Designing a minibinder against putative 2'-deoxynucleoside 5'-phosphate N-hydrolase 1

The starting design is a 67-residue, three-helix minibinder: QEAAAEEEEEEFRRLFRRLLRIMSEDDGPDDARYYAYFLLKNVDDVEALREILASFEEEARRRRRAQ

Its target is putative 2'-deoxynucleoside 5'-phosphate N-hydrolase 1, or possibly one domain of it: MKIYFCGSIRGGRQDADLYMRIINQLKAYGEVLTEHVGYISLEETEKIPDKTIHDRDVEWLEKSDVVVAEVTQPSLGVGYEIGRAVAMNKRILCLYRPTTGKSLSAMIRGAQNGSNIEVKNYEEADVPEILKTFFGS

Co-folded model of the target and the binder:
Amino acid sequence: MKIYFCGSIRGGRQDADLYMRIINQLKAYGEVLTEHVGYISLEETEKIPDKTIHDRDVEWLEKSDVVVAEVTQPSLGVGYEIGRAVAMNKRILCLYRPTTGKSLSAMIRGAQNGSNIEVKNYEEADVPEILKTFFGS
Amino acid sequence: QEAAAEEEEEEFRRLFRRLLRIMSEDDGPDDARYYAYFLLKNVDDVEALREILASFEEEARRRRRAQ
């Protein structure tokens, strides 16, 4: 099973650390495709053209079986990725932390369909059970 | 207007490079690559980047004191 993870670290270091912990749990259920970014040196990262970033991202989305998106932080990039995944009929799990002052876009919450697209309010302690349920269905 | 847009782009790149350096020093290259990937796709403006950088700088200082 190939898993695509996306999320925005606009929330800072805590969100980055959280995402790594979620990614590590996802590895129990399949290959996390974003793991392959590790073939690129940090020095080369700044030089990557926008088209290359976009086209590679879309290719990984196309190859994935499942998309897991952390959607707490507002992000055009994460929103675009979810929109492409919806159009590709991917199975999608959106994870939202209810936090003071941040609301989830109607474009994401309204995408739920009782079938292949789920949006879950969560705290980090819930992640093991959410993933177990999602991947066991 | 043109000069202001150019200054903002230069500032964004400067902050982006500084953030990558901190990531590489604190977490090692493997984790830093994931963070760089998240940044490239999901952070578009200088204000957001300043906030992220401040969060990483503060944690980096905490980690050095704890050692």

Binder helix 2 makes most of the contacts. Its Y34, Y35 and F38 cover a largely nonpolar patch including target I9, Y19, M20 and I23, while its K41 pairs with target D57 and E81. Helix 1 lies against target L42 and E46, and helix 3 against target I9 to R13.

All structures and binding effects here come from a prediction model, not from experiment. Each variant is compared with the parent, the best design so far. Residues belong to the binder unless marked as the target's.

Variant 1. Y35G lowers predicted affinity. The tyrosine packs against target I9, A16 and M20 and hydrogen-bonds to target D17, whereas glycine only grazes target I9. Removing the ring probably leaves this patch uncovered, and glycine also tends to destabilize helices.

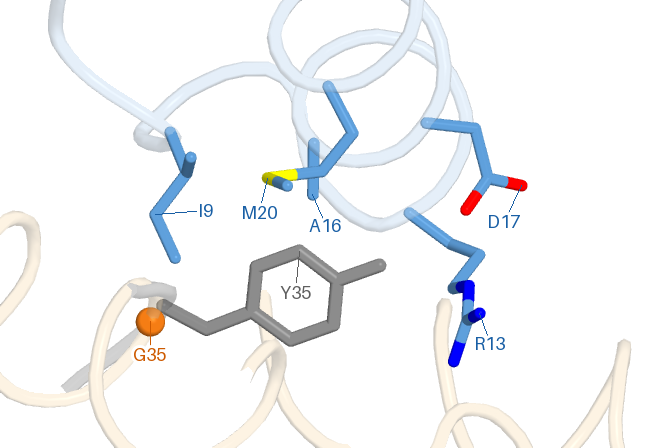
Y35G near target I9, A16, D17 and M20, with the old side chain gray, the new one orange and target residues blue. In every panel, a dashed line is a polar contact in that particular model; the description keeps to bonds found in a majority of the models.

Variant 2. With L40R, predicted affinity rises. Arginine keeps leucine's packing on target T45 and I53, and adds a salt bridge to target D50 and a hydrogen bond to the target I48 backbone. Its long stem and charged tip seem to suit a greasy spot with an acidic edge. This variant becomes the parent.

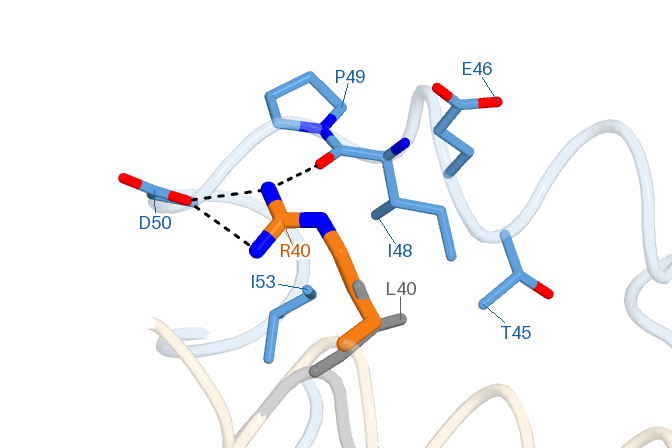
L40R with target T45, I48, D50 and I53.

Variant 3. S24F/Y35E/K41P is expected to be a much weaker binder. The complex has no reliable modelled arrangement. In the parent, S24 only brushes target L42, Y35 covers nonpolar surface, and K41 pairs with target D57 and E81. A charge on that surface, lost salt bridges or a helix-breaking proline could each contribute.

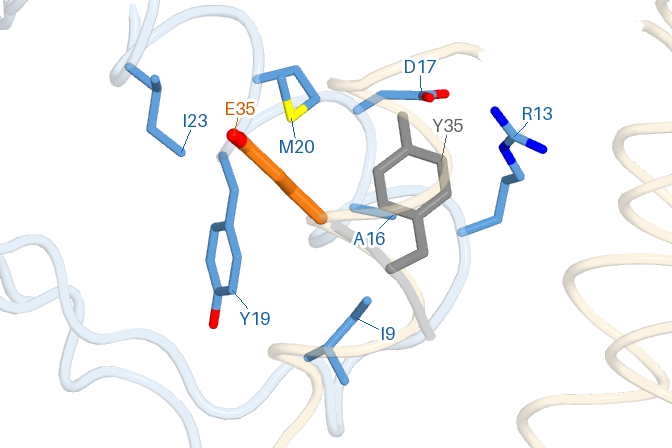
Y35E laid onto the parent's pose, near target I9, A16, D17 and M20.

Variant 4. For Y37N/L39M/R63E, predicted binding is sharply reduced. N37 trades tyrosine's broad packing and hydrogen bond to target D57 for a hydrogen bond to target R56. M39 still rests on target I9, and E63 makes no lasting contact where R63 lay near target R13. The loss cannot be assigned to any one mutation.

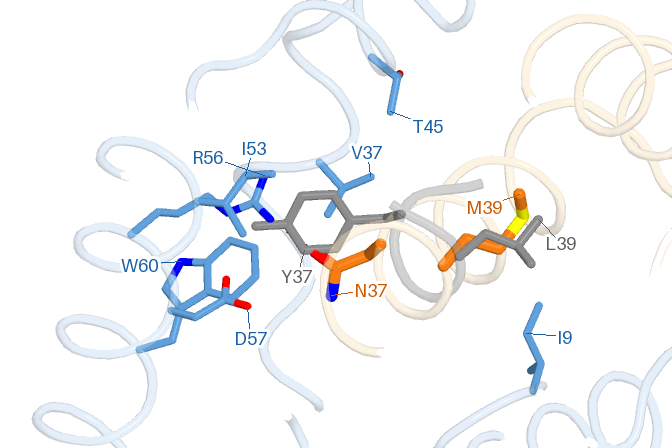
Y37N and L39M with target I9, I53, R56 and D57.

Variant 5. R21E is predicted to be harmless. Neither side chain touches the target consistently, which probably explains why reversing the charge matters so little. The parent keeps R21.

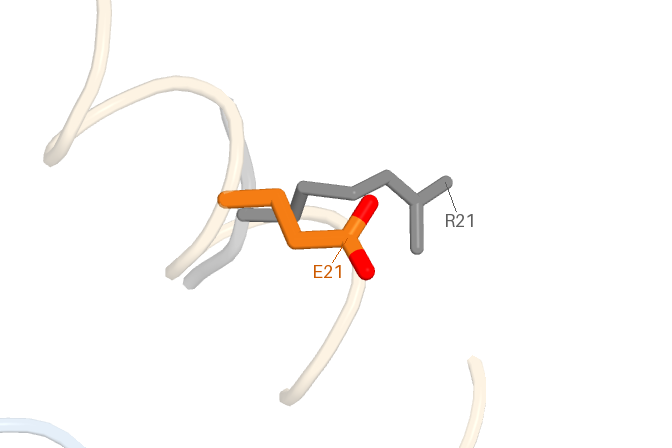
R21E, with no target residue close enough to be drawn.

Variant 6. Predicted affinity falls with N42D. Asparagine hydrogen-bonds to the target G7 backbone, while aspartate bonds instead to target S8 and S75 and, through its backbone, to target R10. Aspartate has the same shape but lacks the amide's hydrogen donor, which this site may need.

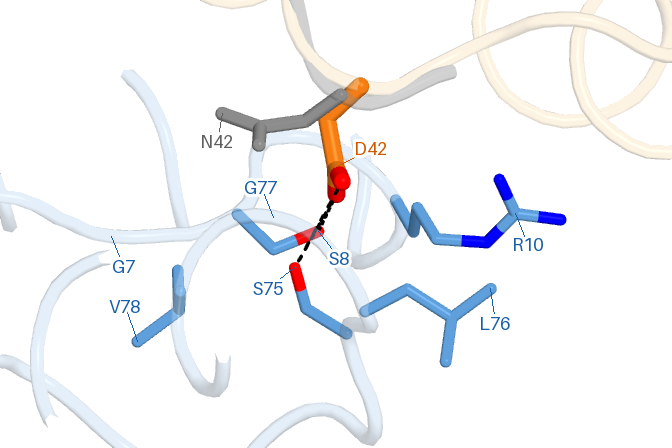
N42D among target G7, S8, R10 and S75.

Variant 7. F56Y is predicted to be harmful. Phenylalanine lies against target G12 and R13, but tyrosine keeps only the latter contact. The added hydroxyl finds no hydrogen-bond partner on the target and may shift the ring.

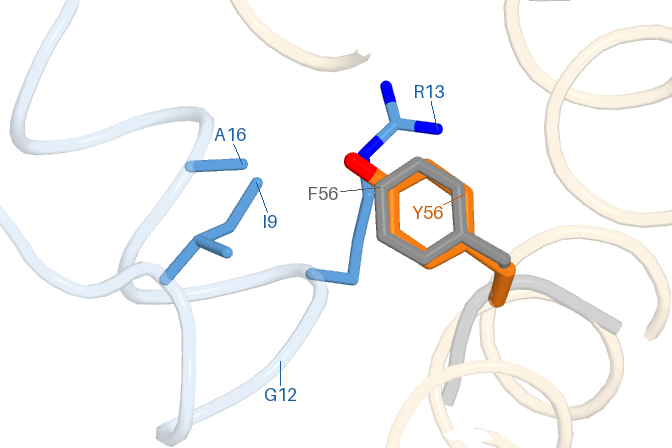
F56Y beside target G12 and R13.

Variant 8. Predicted affinity is far lower for R17E/D45Q/S55N. No dependable pose emerges. In the parent, R17 pairs with target E46, D45 pairs with target R10, and S55 hydrogen-bonds to the target R13 backbone. The mutations remove the charge pairing and enlarge the serine, and this variant alone cannot separate their effects.

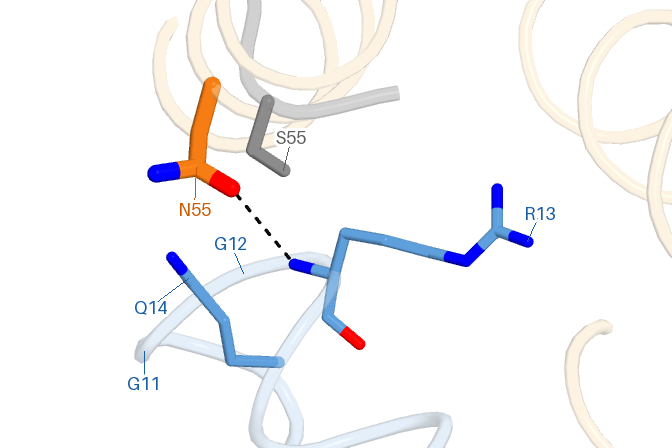
S55N near target G11, G12, R13 and Q14.

Variant 9. F38M improves predicted binding. Methionine stays on target I9 and Y19 but gives up the ring's contacts with target F5 and I23. Meanwhile Y34 settles on target I23, and Y35 hydrogen-bonds to the target A16 backbone. A flexible side chain may let its neighbors fit better. The new parent carries L40R/F38M.

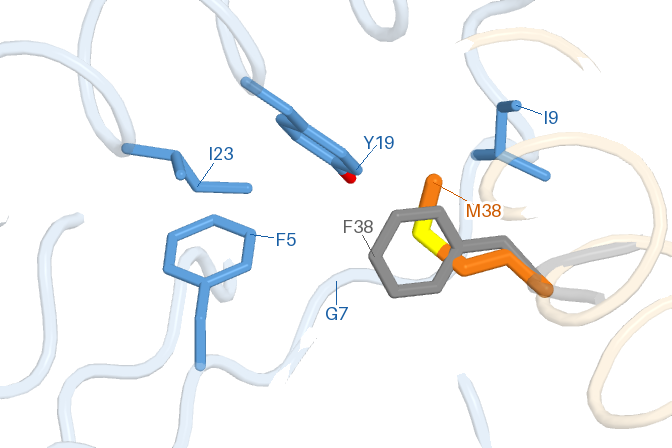
F38M with target F5, I9, Y19 and I23.

Variant 10. With A32I, predicted affinity drops steeply. Alanine packs against target L42, yet the larger isoleucine hardly reaches it. N42 also loses its hydrogen bond to the target G7 backbone. A branched side chain may be too bulky here and disturb the seating of helix 2.

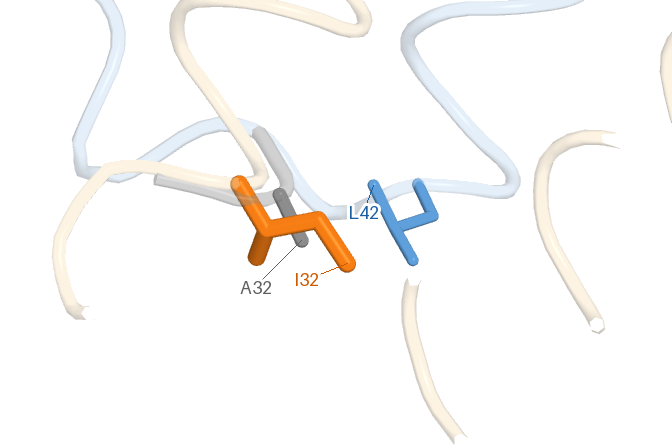
A32I next to target L42.

Variant 11. D45Q alone is predicted to be very harmful. The binder can no longer be placed with confidence. Glutamine cannot reproduce aspartate's salt bridge to target R10, suggesting that this loop charge anchors the complex. The mutation could by itself account for the outcome of variant 8.

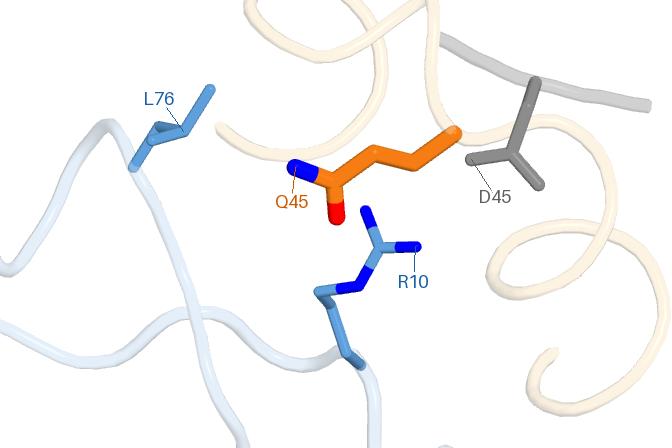
D45Q laid onto the parent's pose, near target R10 and L76.

Variant 12. Predicted binding is greatly reduced by D27Q. Aspartate forms a salt bridge with target R13 while sitting near the like-charged target D17, and glutamine scarcely meets either. The attraction apparently outweighs the repulsion.

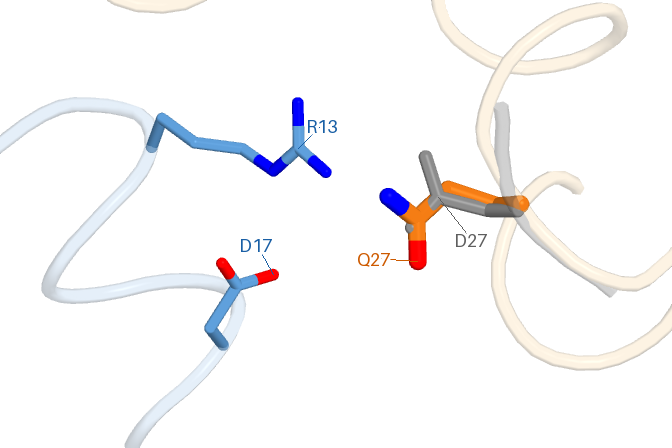
D27Q with target R13 and D17.

Variant 13. D26V/Y35F/Y37N is expected to be a stronger binder. V26 lightly touches target R13, where D26 had no stable contact. F35 retains the packing on target I9, A16 and M20 without tyrosine's hydrogen bond. N37 gives up the ring's broad packing, but rests against target E35 and hydrogen-bonds to target R56 and D57.

No mutation earns the credit alone. Y37N also appears in variant 4, so its effect may depend on its neighbors, or the other mutations may decide both outcomes. All three are carried into the new parent.

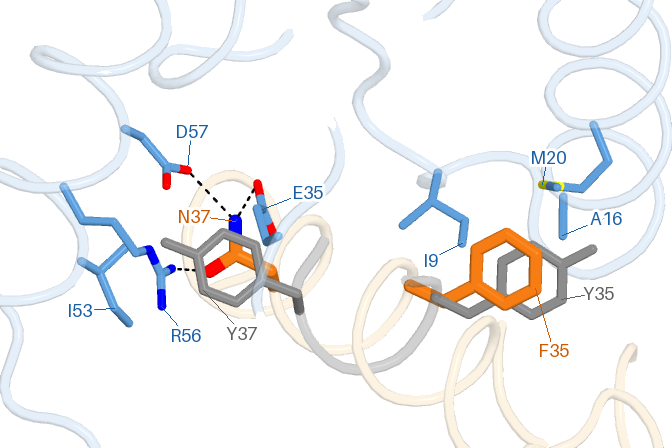
Y37N and Y35F with target I9, A16, M20, E35, R56 and D57.

Variant 14. Predicted affinity is much lower with F16M/L20R/I52V. M16 loses phenylalanine's packing on target E46. R20 keeps the contact with target L42 and adds a salt bridge to target E46, while V52 still touches target R10 and G12. Smaller nonpolar side chains or the new charge may loosen the fit, but the causes cannot be separated.

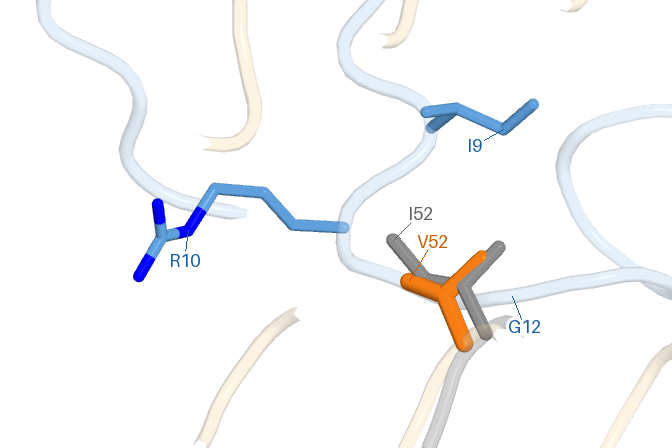
I52V beside target I9, R10 and G12.

Variant 15. N42Q causes a large fall in predicted affinity. In this parent, N42 hydrogen-bonds to target G7, R10, S75 and V78. Glutamine keeps the bond to the target G7 backbone and adds one to target I9, but loses the others. Together with N42D, this suggests that both length and amide chemistry matter.

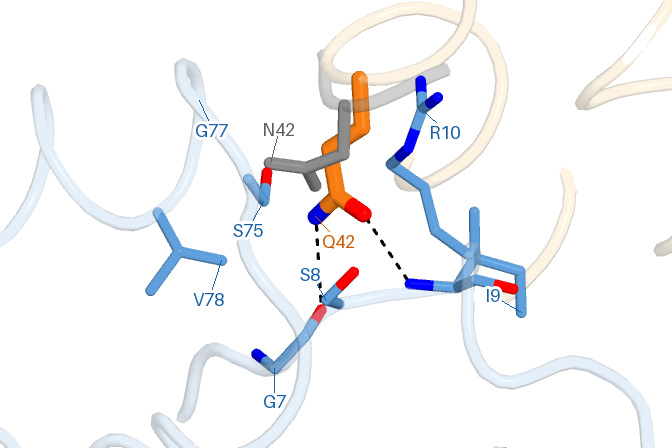
N42Q among target G7, I9, R10, S75 and V78.

Variant 16. R17Y/D31G/E59D leaves predicted binding essentially unchanged. Y17 replaces the salt bridge to target E46 with packing and hydrogen bonds at target E43 and E46, perhaps an even trade. G31 loses a faint contact with target M20, and D59 stays against target R13. The parent is retained.

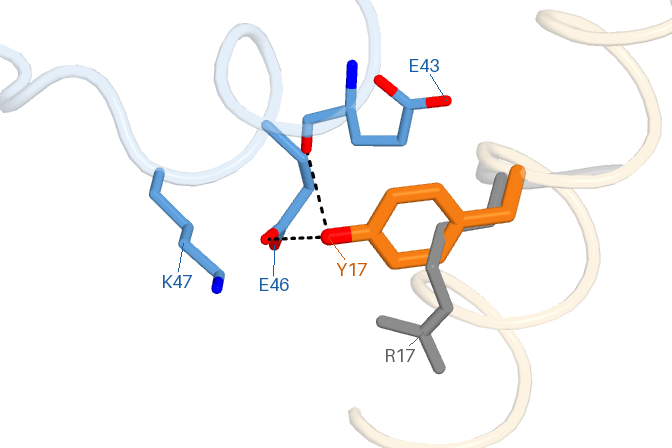
R17Y with target E43, E46 and K47.

Variant 17. Predicted affinity holds steady with D31N. Both side chains merely skim target M20, so the charge seems to matter little here. The mutation is not kept.

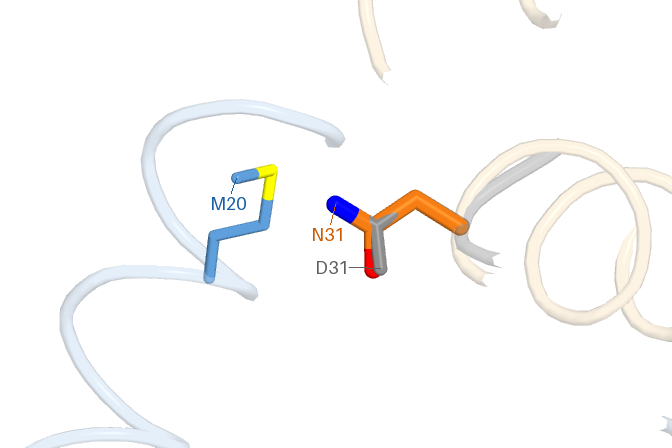
D31N near target M20.

The best design overall is variant 13, which carries D26V/Y35F/Y37N/F38M/L40R. Its predicted affinity is far higher than that of the starting design, and its interface is modelled with confidence.

Final sequence: QEAAAEEEEEEFRRLFRRLLRIMSEVDGPDDARYFANMLRKNVDDVEALREILASFEEEARRRRRAQ

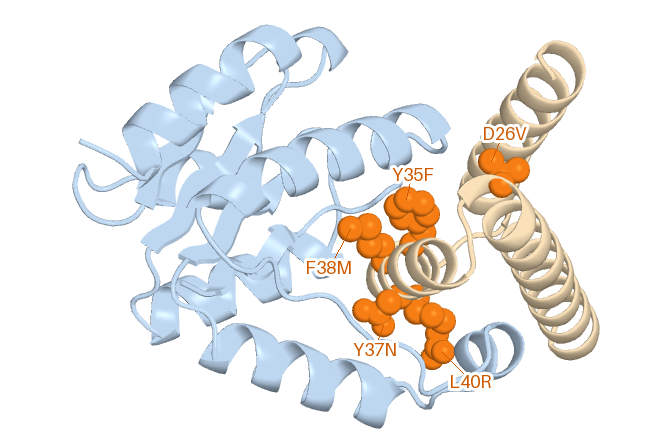
The final complex, with the target pale blue, the binder pale orange and side chains that differ from the start as orange spheres.

For this target, the predictions favor a central helix with nonpolar packing and well-matched polar contacts. Position 35 suits an aromatic ring over target I9, A16 and M20, and position 38 a flexible methionine against target I9 and Y19. Position 42 prefers asparagine, which bonds to the loops around target G7 and S75. Alanine fits at 32, and phenylalanine at 56.

The predictions also favor complementary charges: D45 against target R10, D27 against target R13, and R40 against target D50. K41 pairs with target D57 and E81, and N37 bonds to target R56 and D57, though neither position is tested alone. Positions 21 and 31 appear tolerant.

The changes to avoid, on these predictions, are neutralizing D27 or D45, charging or lengthening N42, stripping the side chain from 35, and adding bulk at 32 or a hydroxyl at 56.